A phenylalanine next to a methionine, on a short helix, was the most distinctive residue of the site studied here on an internalin from a Porticoccaceae bacterium. The binder was a 66-residue minibinder. All structures were computer models of the two proteins together, and every binding outcome was predicted from them, not measured.

Target sequence: MKLFTIGLTFLFLIGCERYQVTINERQIYAPEQLFTDYQIPDPGLNSCIKQAILDRSIKRAEGLRSINCSYAGISNLDGLKRFTGLTTINLANNNLTDIKALMFFGQLSRLDLSGNESVPCTDIEALRELLPSELVAPENCL

Starting binder: QIIIFPHFVAEVDDIVRGMPRRERREVLERLQRDLEEADRDPGISEEERRAVRFAKLWVKKELEEL

Predicted structure:
């Protein structure tokens, strides 16, 4: 901090941690940027993913490991494959019919599809045989 | 011969999505045969076999839509 001058005192007594910082100098508050390099056409899924990235301070796509996107009016999963680190996905109570995008996630440990009554039950059964983990199926496929 | 990773299907999807329907079918049918051969290989681990079976399911669904 160069000399300021004039009648200024250091008002930044608190900046000795992670406060601002102006901070004098400037320097050291350049936090990493959140991950934004993705495109999700479905508005409900896009809002859910954006919020999850914010809430967990995700900086890289593979850092997002879990999402809860229930009751979001989701009908299209395009773009979800960008998040290759997902192991837990809650999509309960949406409007899904095509779940091919979930086949990108062979490492899922938990998948909730309850309340998606238009998914073909044959697709649900195929996923159930492949997931060694917990699958919550739509009630009409029980 | 074919190497299967958790992200393999996502990368294949990116490649074939831009192909004309006929070319995409040909690629997927060849991939399906390779995956069926891999699924019969007793030498792959259970994790590898699960990844192969996920890829087989995805290819099957893609072919059904063409």
């Amino acid at each position: 901090m160069k000399l300021f001058t004039i009648g200024l005192t250091f008002l930044f007594l608190i900046g000795c941690e992670r406060y601002q910082v102006t901070i004098n100098e400037r320097q050291i508050y350049a936090p990493e940027q959140l991950f934004t390099d993705y495109q999700i056409p479905d508005p409900g899924l896009n809002s859910c993913i954006k919020q999850a990235i914010l809430d967990r301070s995700i900086k890289r796509a593979e850092g997002l490991r879990s999402i809860n996107c229930s009751y979001a009016g989701i009908s299209n999963l395009d773009g979800l494959k960008r998040f290759t680190g997902l192991t837990t996905i809650n999509l309960a109570n949406n409007n899904l019919t095509d779940i091919k995008a979930l086949m990108f996630f062979g490492q899922l440990s938990r998948l909730d599809l309850s309340g998606n009554e238009s998914v073909p039950c044959t697709d649900i059964e195929a996923l159930r045989e492949l997931l060694p983990s917990e699958l919550v199926a739509p009630e009409n496929c029980l | 011969q074919i190497i299967i990773f958790p992200h393999f299907v996502a990368e294949v999807d990116d490649i074939v999505r831009g192909m004309p329907r006929r070319e995409r079918r040909e690629v997927l049918e060849r991939l399906q045969r390779d995956l069926e051969e891999a699924d019969r290989d007793p030498g792959i681990s259970e994790e590898e076999r699960r990844a192969v079976r996920f890829a087989k399911l995805w290819v099957k669904k893609e072919l059904e839509e063409l």

The starting binder, which had no reliable modelled position on the target, served as the first lead.

## Design 1: D13→N

D13→N, in the binder's first helix, ranked worse than the start. The replacement removed a negative charge while keeping the side chain about the same size. Neither version settled convincingly on the target, so contacts could not explain the difference. The starting binder remained the current lead.

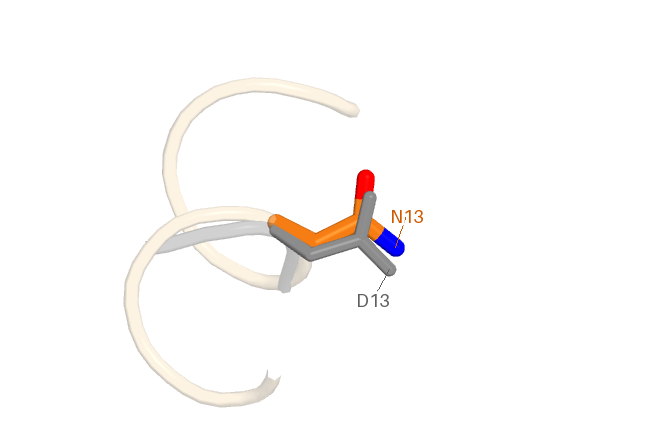
D13→N, with the old binder laid onto the new pose and no target residue near enough to draw; close-ups show old side chains in gray, new ones in orange and target residues in blue. In every panel, a dashed line is a polar contact in that particular model; the description keeps to bonds found in a majority of the models.

## Design 2: F5→P/A10→P

F5→P/A10→P ranked better and became the current lead. The binder now had a defined pose, in which P10, in the first helix, rested against the target's K81 and F104. P5, in the preceding loop, made no lasting contact. Proline restricts the backbone and offers a compact nonpolar ring, so either stiffening or the new packing may have contributed. The two replacements were not separated.

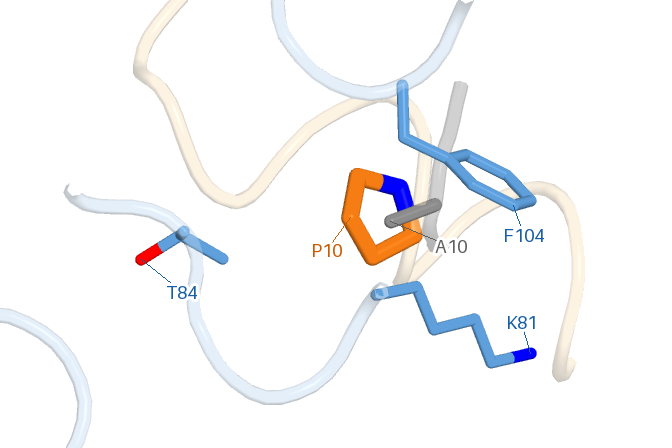
A10→P beside target K81, T84 and F104.

## Design 3: K61→E/E62→P

The pair K61→E/E62→P, in the third helix, was expected to hurt binding greatly. In the current lead, K61 formed a salt bridge with target D123 and lay against K100 and M103, while E62 paired with K100. The variant could not be placed reliably. Glutamate at 61 would face another acid, and proline at 62 would remove a charge partner and strain the helix. Either could have caused the drop, and neither was kept.

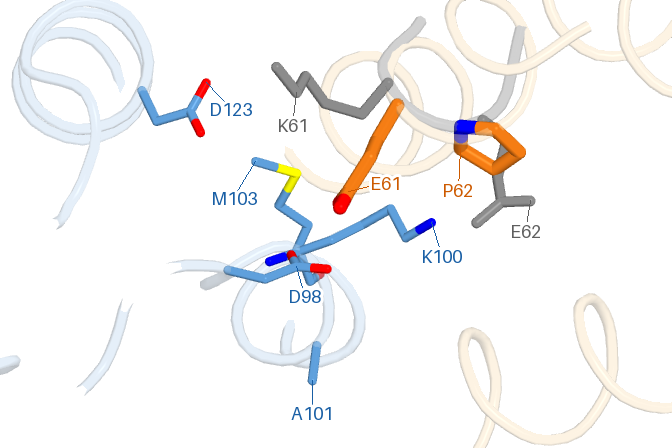
K61→E/E62→P laid onto the earlier pose, with target D98, K100, A101, M103 and D123.

## Design 4: D13→A/L57→M

With D13→A/L57→M, the ranking fell far below the current lead. Binder D13 had formed a salt bridge with target K81 and touched F104; L57, in the third helix, had sat against M103 and A126. No dependable pose remained. Alanine cannot pair with lysine, and flexible methionine may have fitted less snugly than leucine, but their shares in the loss were unknown. The lead was unchanged.

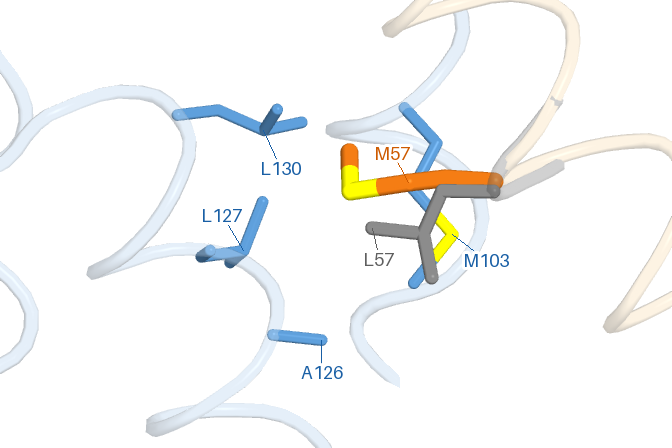
L57→M laid onto the earlier pose, near target M103, A126, L127 and L130.

## Design 5: R50→F/A51→V

R50→F/A51→V, early in the third helix, ranked far worse and was dropped. R50 had only grazed target G106, L108 and L130, whereas A51 had fitted against G106. The variant's placement was uncertain. Glycine has no side chain and lets a helix approach closely, so a branched valine may have crowded this spot, although the bulky ring at 50 could also have been responsible.

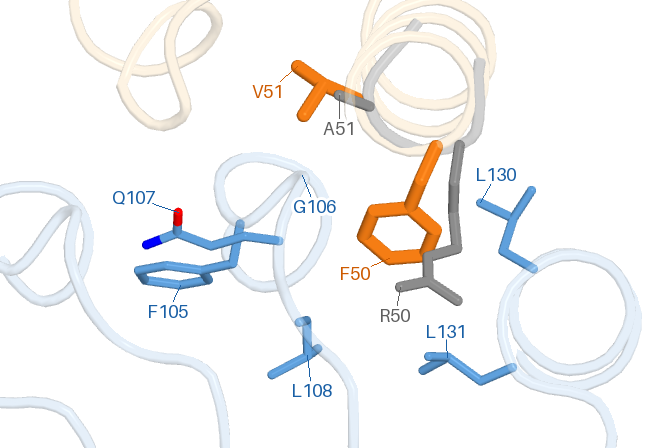
R50→F/A51→V laid onto the earlier pose, with target F105, G106, Q107, L108, L130 and L131.

## Design 6: D13→T/D14→R

A large loss in predicted binding followed D13→T/D14→R. Both binder aspartates had formed salt bridges with target K81, and D13 had also touched F104. The replacements removed both acids and put a positive charge where it could repel the lysine, which plausibly explained why the pose was no longer well defined. The current lead kept its aspartates.

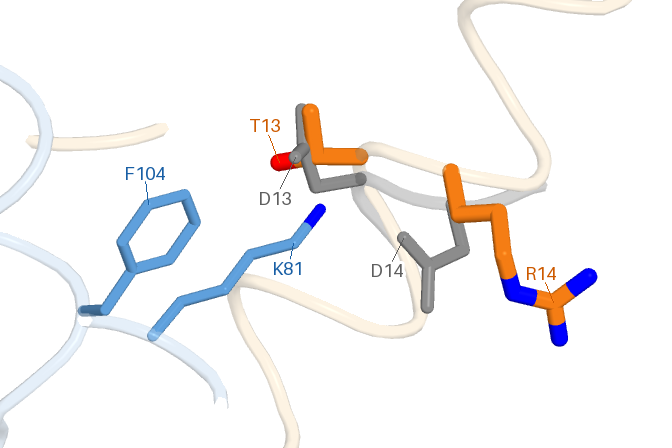
D13→T/D14→R laid onto the earlier pose, beside target K81 and F104.

## Design 7: H7→S

H7→S, near the start of the first helix, was expected to help and was carried forward. Histidine and serine each only brushed target T84, so direct contacts did not explain the gain. The binder shifted on the target, and the smaller side chain may have allowed it to sit more comfortably.

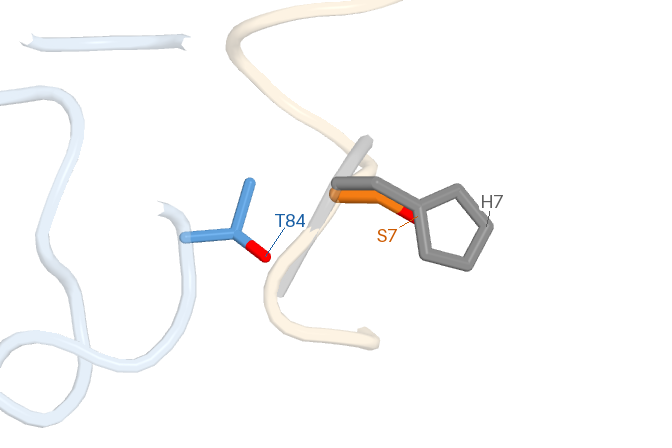
H7→S next to target T84.

## Design 8: I2→Y/F54→M

I2→Y/F54→M ranked far below the current lead and was not kept. Position 2, in the opening loop, had no consistent contact in either form. F54, in the third helix, had lain against target M103, G106, L130 and L131; methionine reached L127 but gave up L131. Losing the broad ring was the likelier cause, though this pair alone could not establish that.

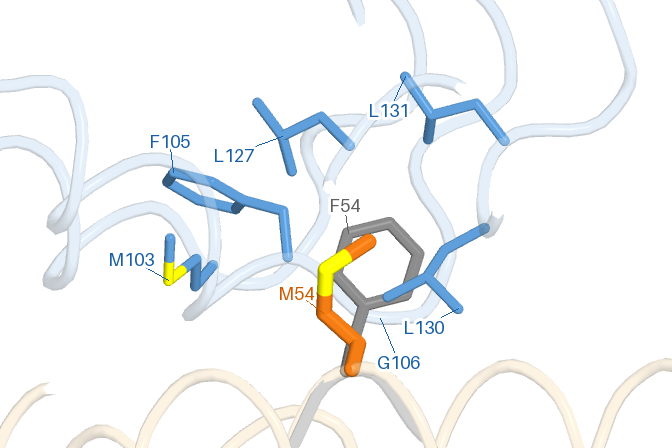
F54→M with the old binder laid onto the new pose, among target M103, F105, G106, L127, L130 and L131.

## Design 9: P10→Q/E62→R

For P10→Q/E62→R, the ranking was far worse. P10 had contacted target K81 and F104, and E62 had formed a salt bridge with K100. The variant had no trustworthy pose. Glutamine exchanged a rigid ring for a flexible polar chain, while arginine would repel K100, so both ends of the interface may have suffered. The current lead stood.

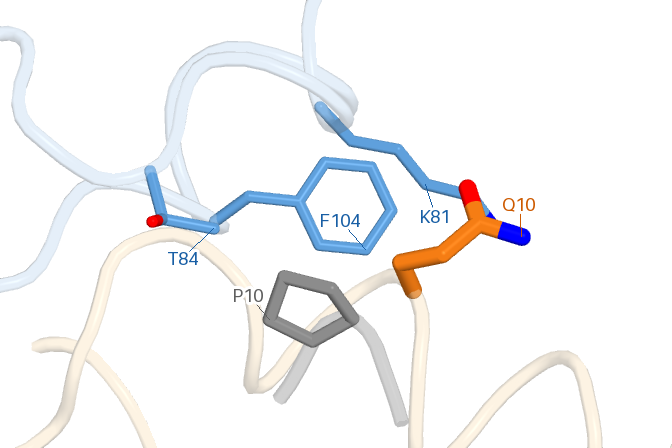
P10→Q laid onto the earlier pose, near target K81, T84 and F104.

## Design 10: V9→L/R50→H

V9→L/R50→H ranked better, and both replacements entered the current lead. Leucine at 9, in the first helix, lay against target F104 as valine had. R50 had only skimmed target residues G106 through S109 and L130, whereas H50 made a hydrogen bond to the backbone of L108. The pose also moved. Leucine's longer reach and histidine's compact polar ring were both plausible contributors, and neither could be credited alone.

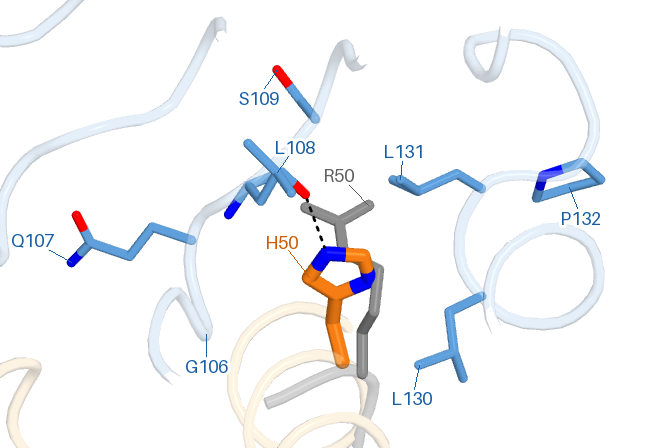
R50→H with target G106, Q107, L108, S109, L130, L131 and P132.

## Design 11: E11→R/F54→M

E11→R/F54→M was expected to hurt considerably and was discarded. E11, in the first helix, had no stable contact, and arginine there just grazed target Q20. F54 by now touched M103, F105, G106, L108, L130 and L131, of which methionine kept only M103, G106 and L130. The binder shifted, H50 moved its hydrogen bond from the L108 backbone to that of L130, and A51 left G106. The lost contacts pointed toward position 54.

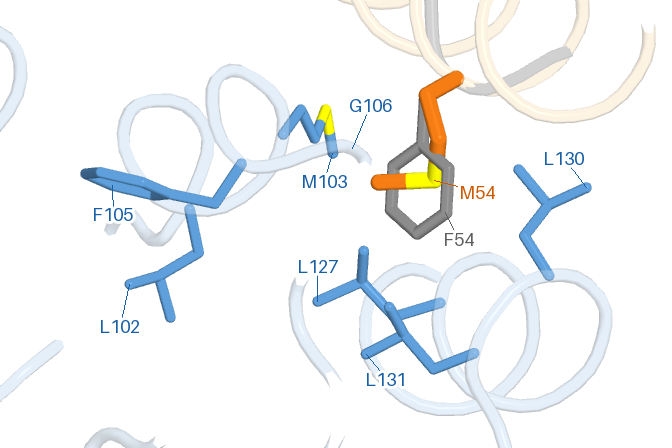
F54→M with the old binder laid onto the new pose, among target L102, M103, F105, G106, L127, L130 and L131.

## Design 12: F54→M

On its own, F54→M ranked far worse than the current lead, which was retained. Methionine again lost target F105, L108 and L131. Binder H50 exchanged its bond to L108 for bonds to the G106 and L130 backbones, and A51 lost touch with G106. This replacement was therefore enough for a large predicted loss. A narrow, flexible chain apparently could not cover the hydrophobic patch as the flat ring had.

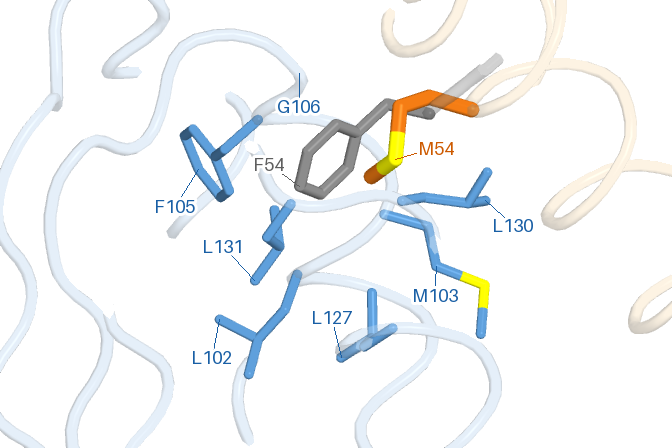
F54→M among target L102, M103, F105, G106, L127, L130 and L131.

## Design 13: L9→M

L9→M was expected to weaken binding sharply, so leucine stayed. Both side chains rested on target F104, and the only contact lost was a distant one, between binder F54 and target F105. Branched leucine may have held the binder at a better angle, but the contacts did not fully account for so large a drop.

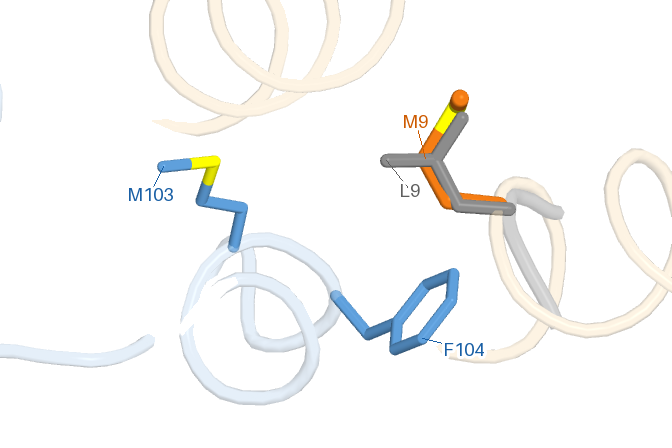
L9→M beside target M103 and F104.

## Design 14: A51→L

The ranking dropped steeply with A51→L, and the current lead was unchanged. Leucine still touched target G106, but contacts disappeared elsewhere: binder P6 with T84, F54 with L108, and E65 with K100. The extra bulk probably propped the helix away from the target, consistent with the earlier result for the pair containing valine at 51.

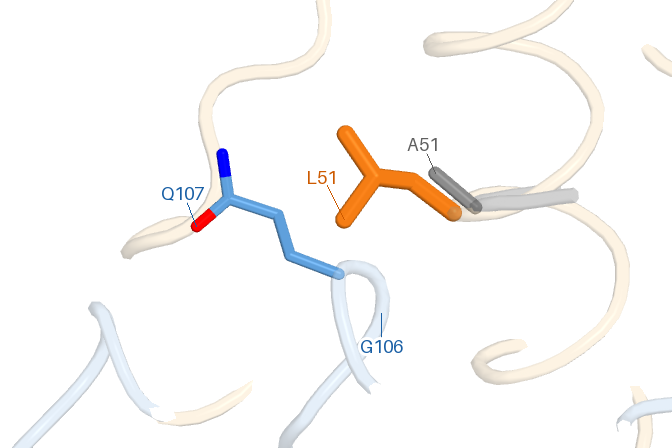
A51→L next to target G106 and Q107.

## Design 15: D34→E/F54→M

D34→E/F54→M ranked far worse and was set aside. Neither acid at 34, in the second helix, made lasting contact with the target. Methionine lost F105, L108 and L131, and binder H50 again traded the L108 backbone for those of G106 and L130. A51 left G106 and P6 left T84. The pattern closely resembled F54→M alone, with no sign of rescue by glutamate.

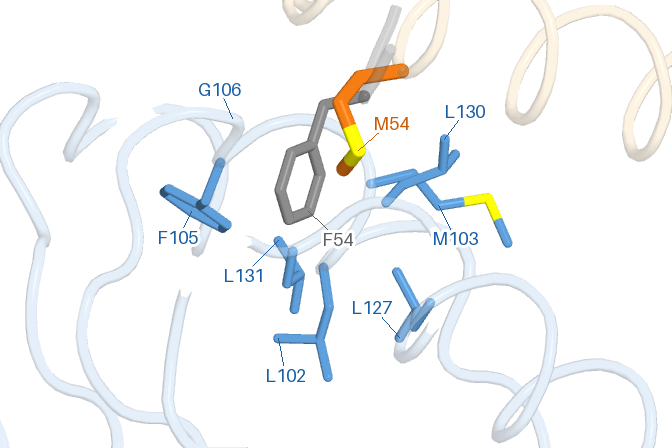
F54→M with target L102, M103, F105, G106, L127, L130 and L131.

## Design 16: R17→K/F54→T

R17→K/F54→T was expected to hurt badly and was not adopted. R17, in the first helix, had sat near the like charge of target K100, and lysine preserved that positive charge. Threonine was much smaller and more polar than the F54 ring that had covered the patch around M103 and L130. No reliable pose emerged. Given the methionine results, position 54 was the likelier cause, though it was not isolated here.

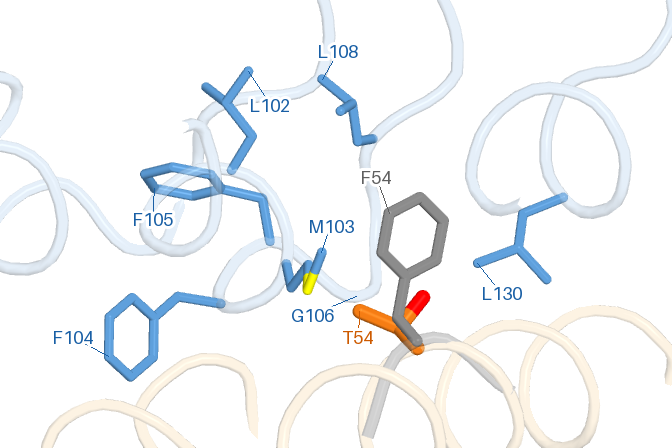
F54→T laid onto the earlier pose, with target L102, M103, F104, F105, G106, L108 and L130.

## What the predictions favored

The best binder was design 10, carrying F5→P/H7→S/V9→L/A10→P/R50→H. It ranked far better than the start, and its interface was modelled with confidence.

Final binder: QIIIPPSFLPEVDDIVRGMPRRERREVLERLQRDLEEADRDPGISEEERHAVRFAKLWVKKELEEL

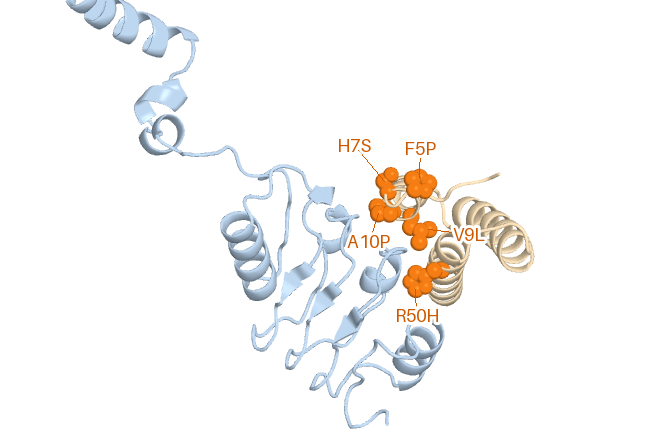
The final complex, with the target pale blue, the binder pale orange and side chains that differ from the start as orange spheres.

The predictions favored a hydrophobic center built from the binder's first and third helices. The best-supported preference was the aromatic ring of F54, spanning target M103, F105, G106, L108, L130 and L131. Binder L57 covered M103, A126 and L130, while L9, P10 and the never-varied W58 surrounded F104. Beside this center, the models favored a small alanine at 51 against G106 and a small serine at 7; H50 offered a hydrogen bond to the L108 backbone.

Complementary charges lined the rim, though their support came mostly from paired replacements: binder D13 and D14 for target K81, E62 and E65 for K100, and K61 for D123. R17 remained an unresolved like charge near K100. The predictions argued against methionine at 9 or 54 and bulk at 51 and, less directly, against removing or reversing the paired charges or putting proline within the third helix.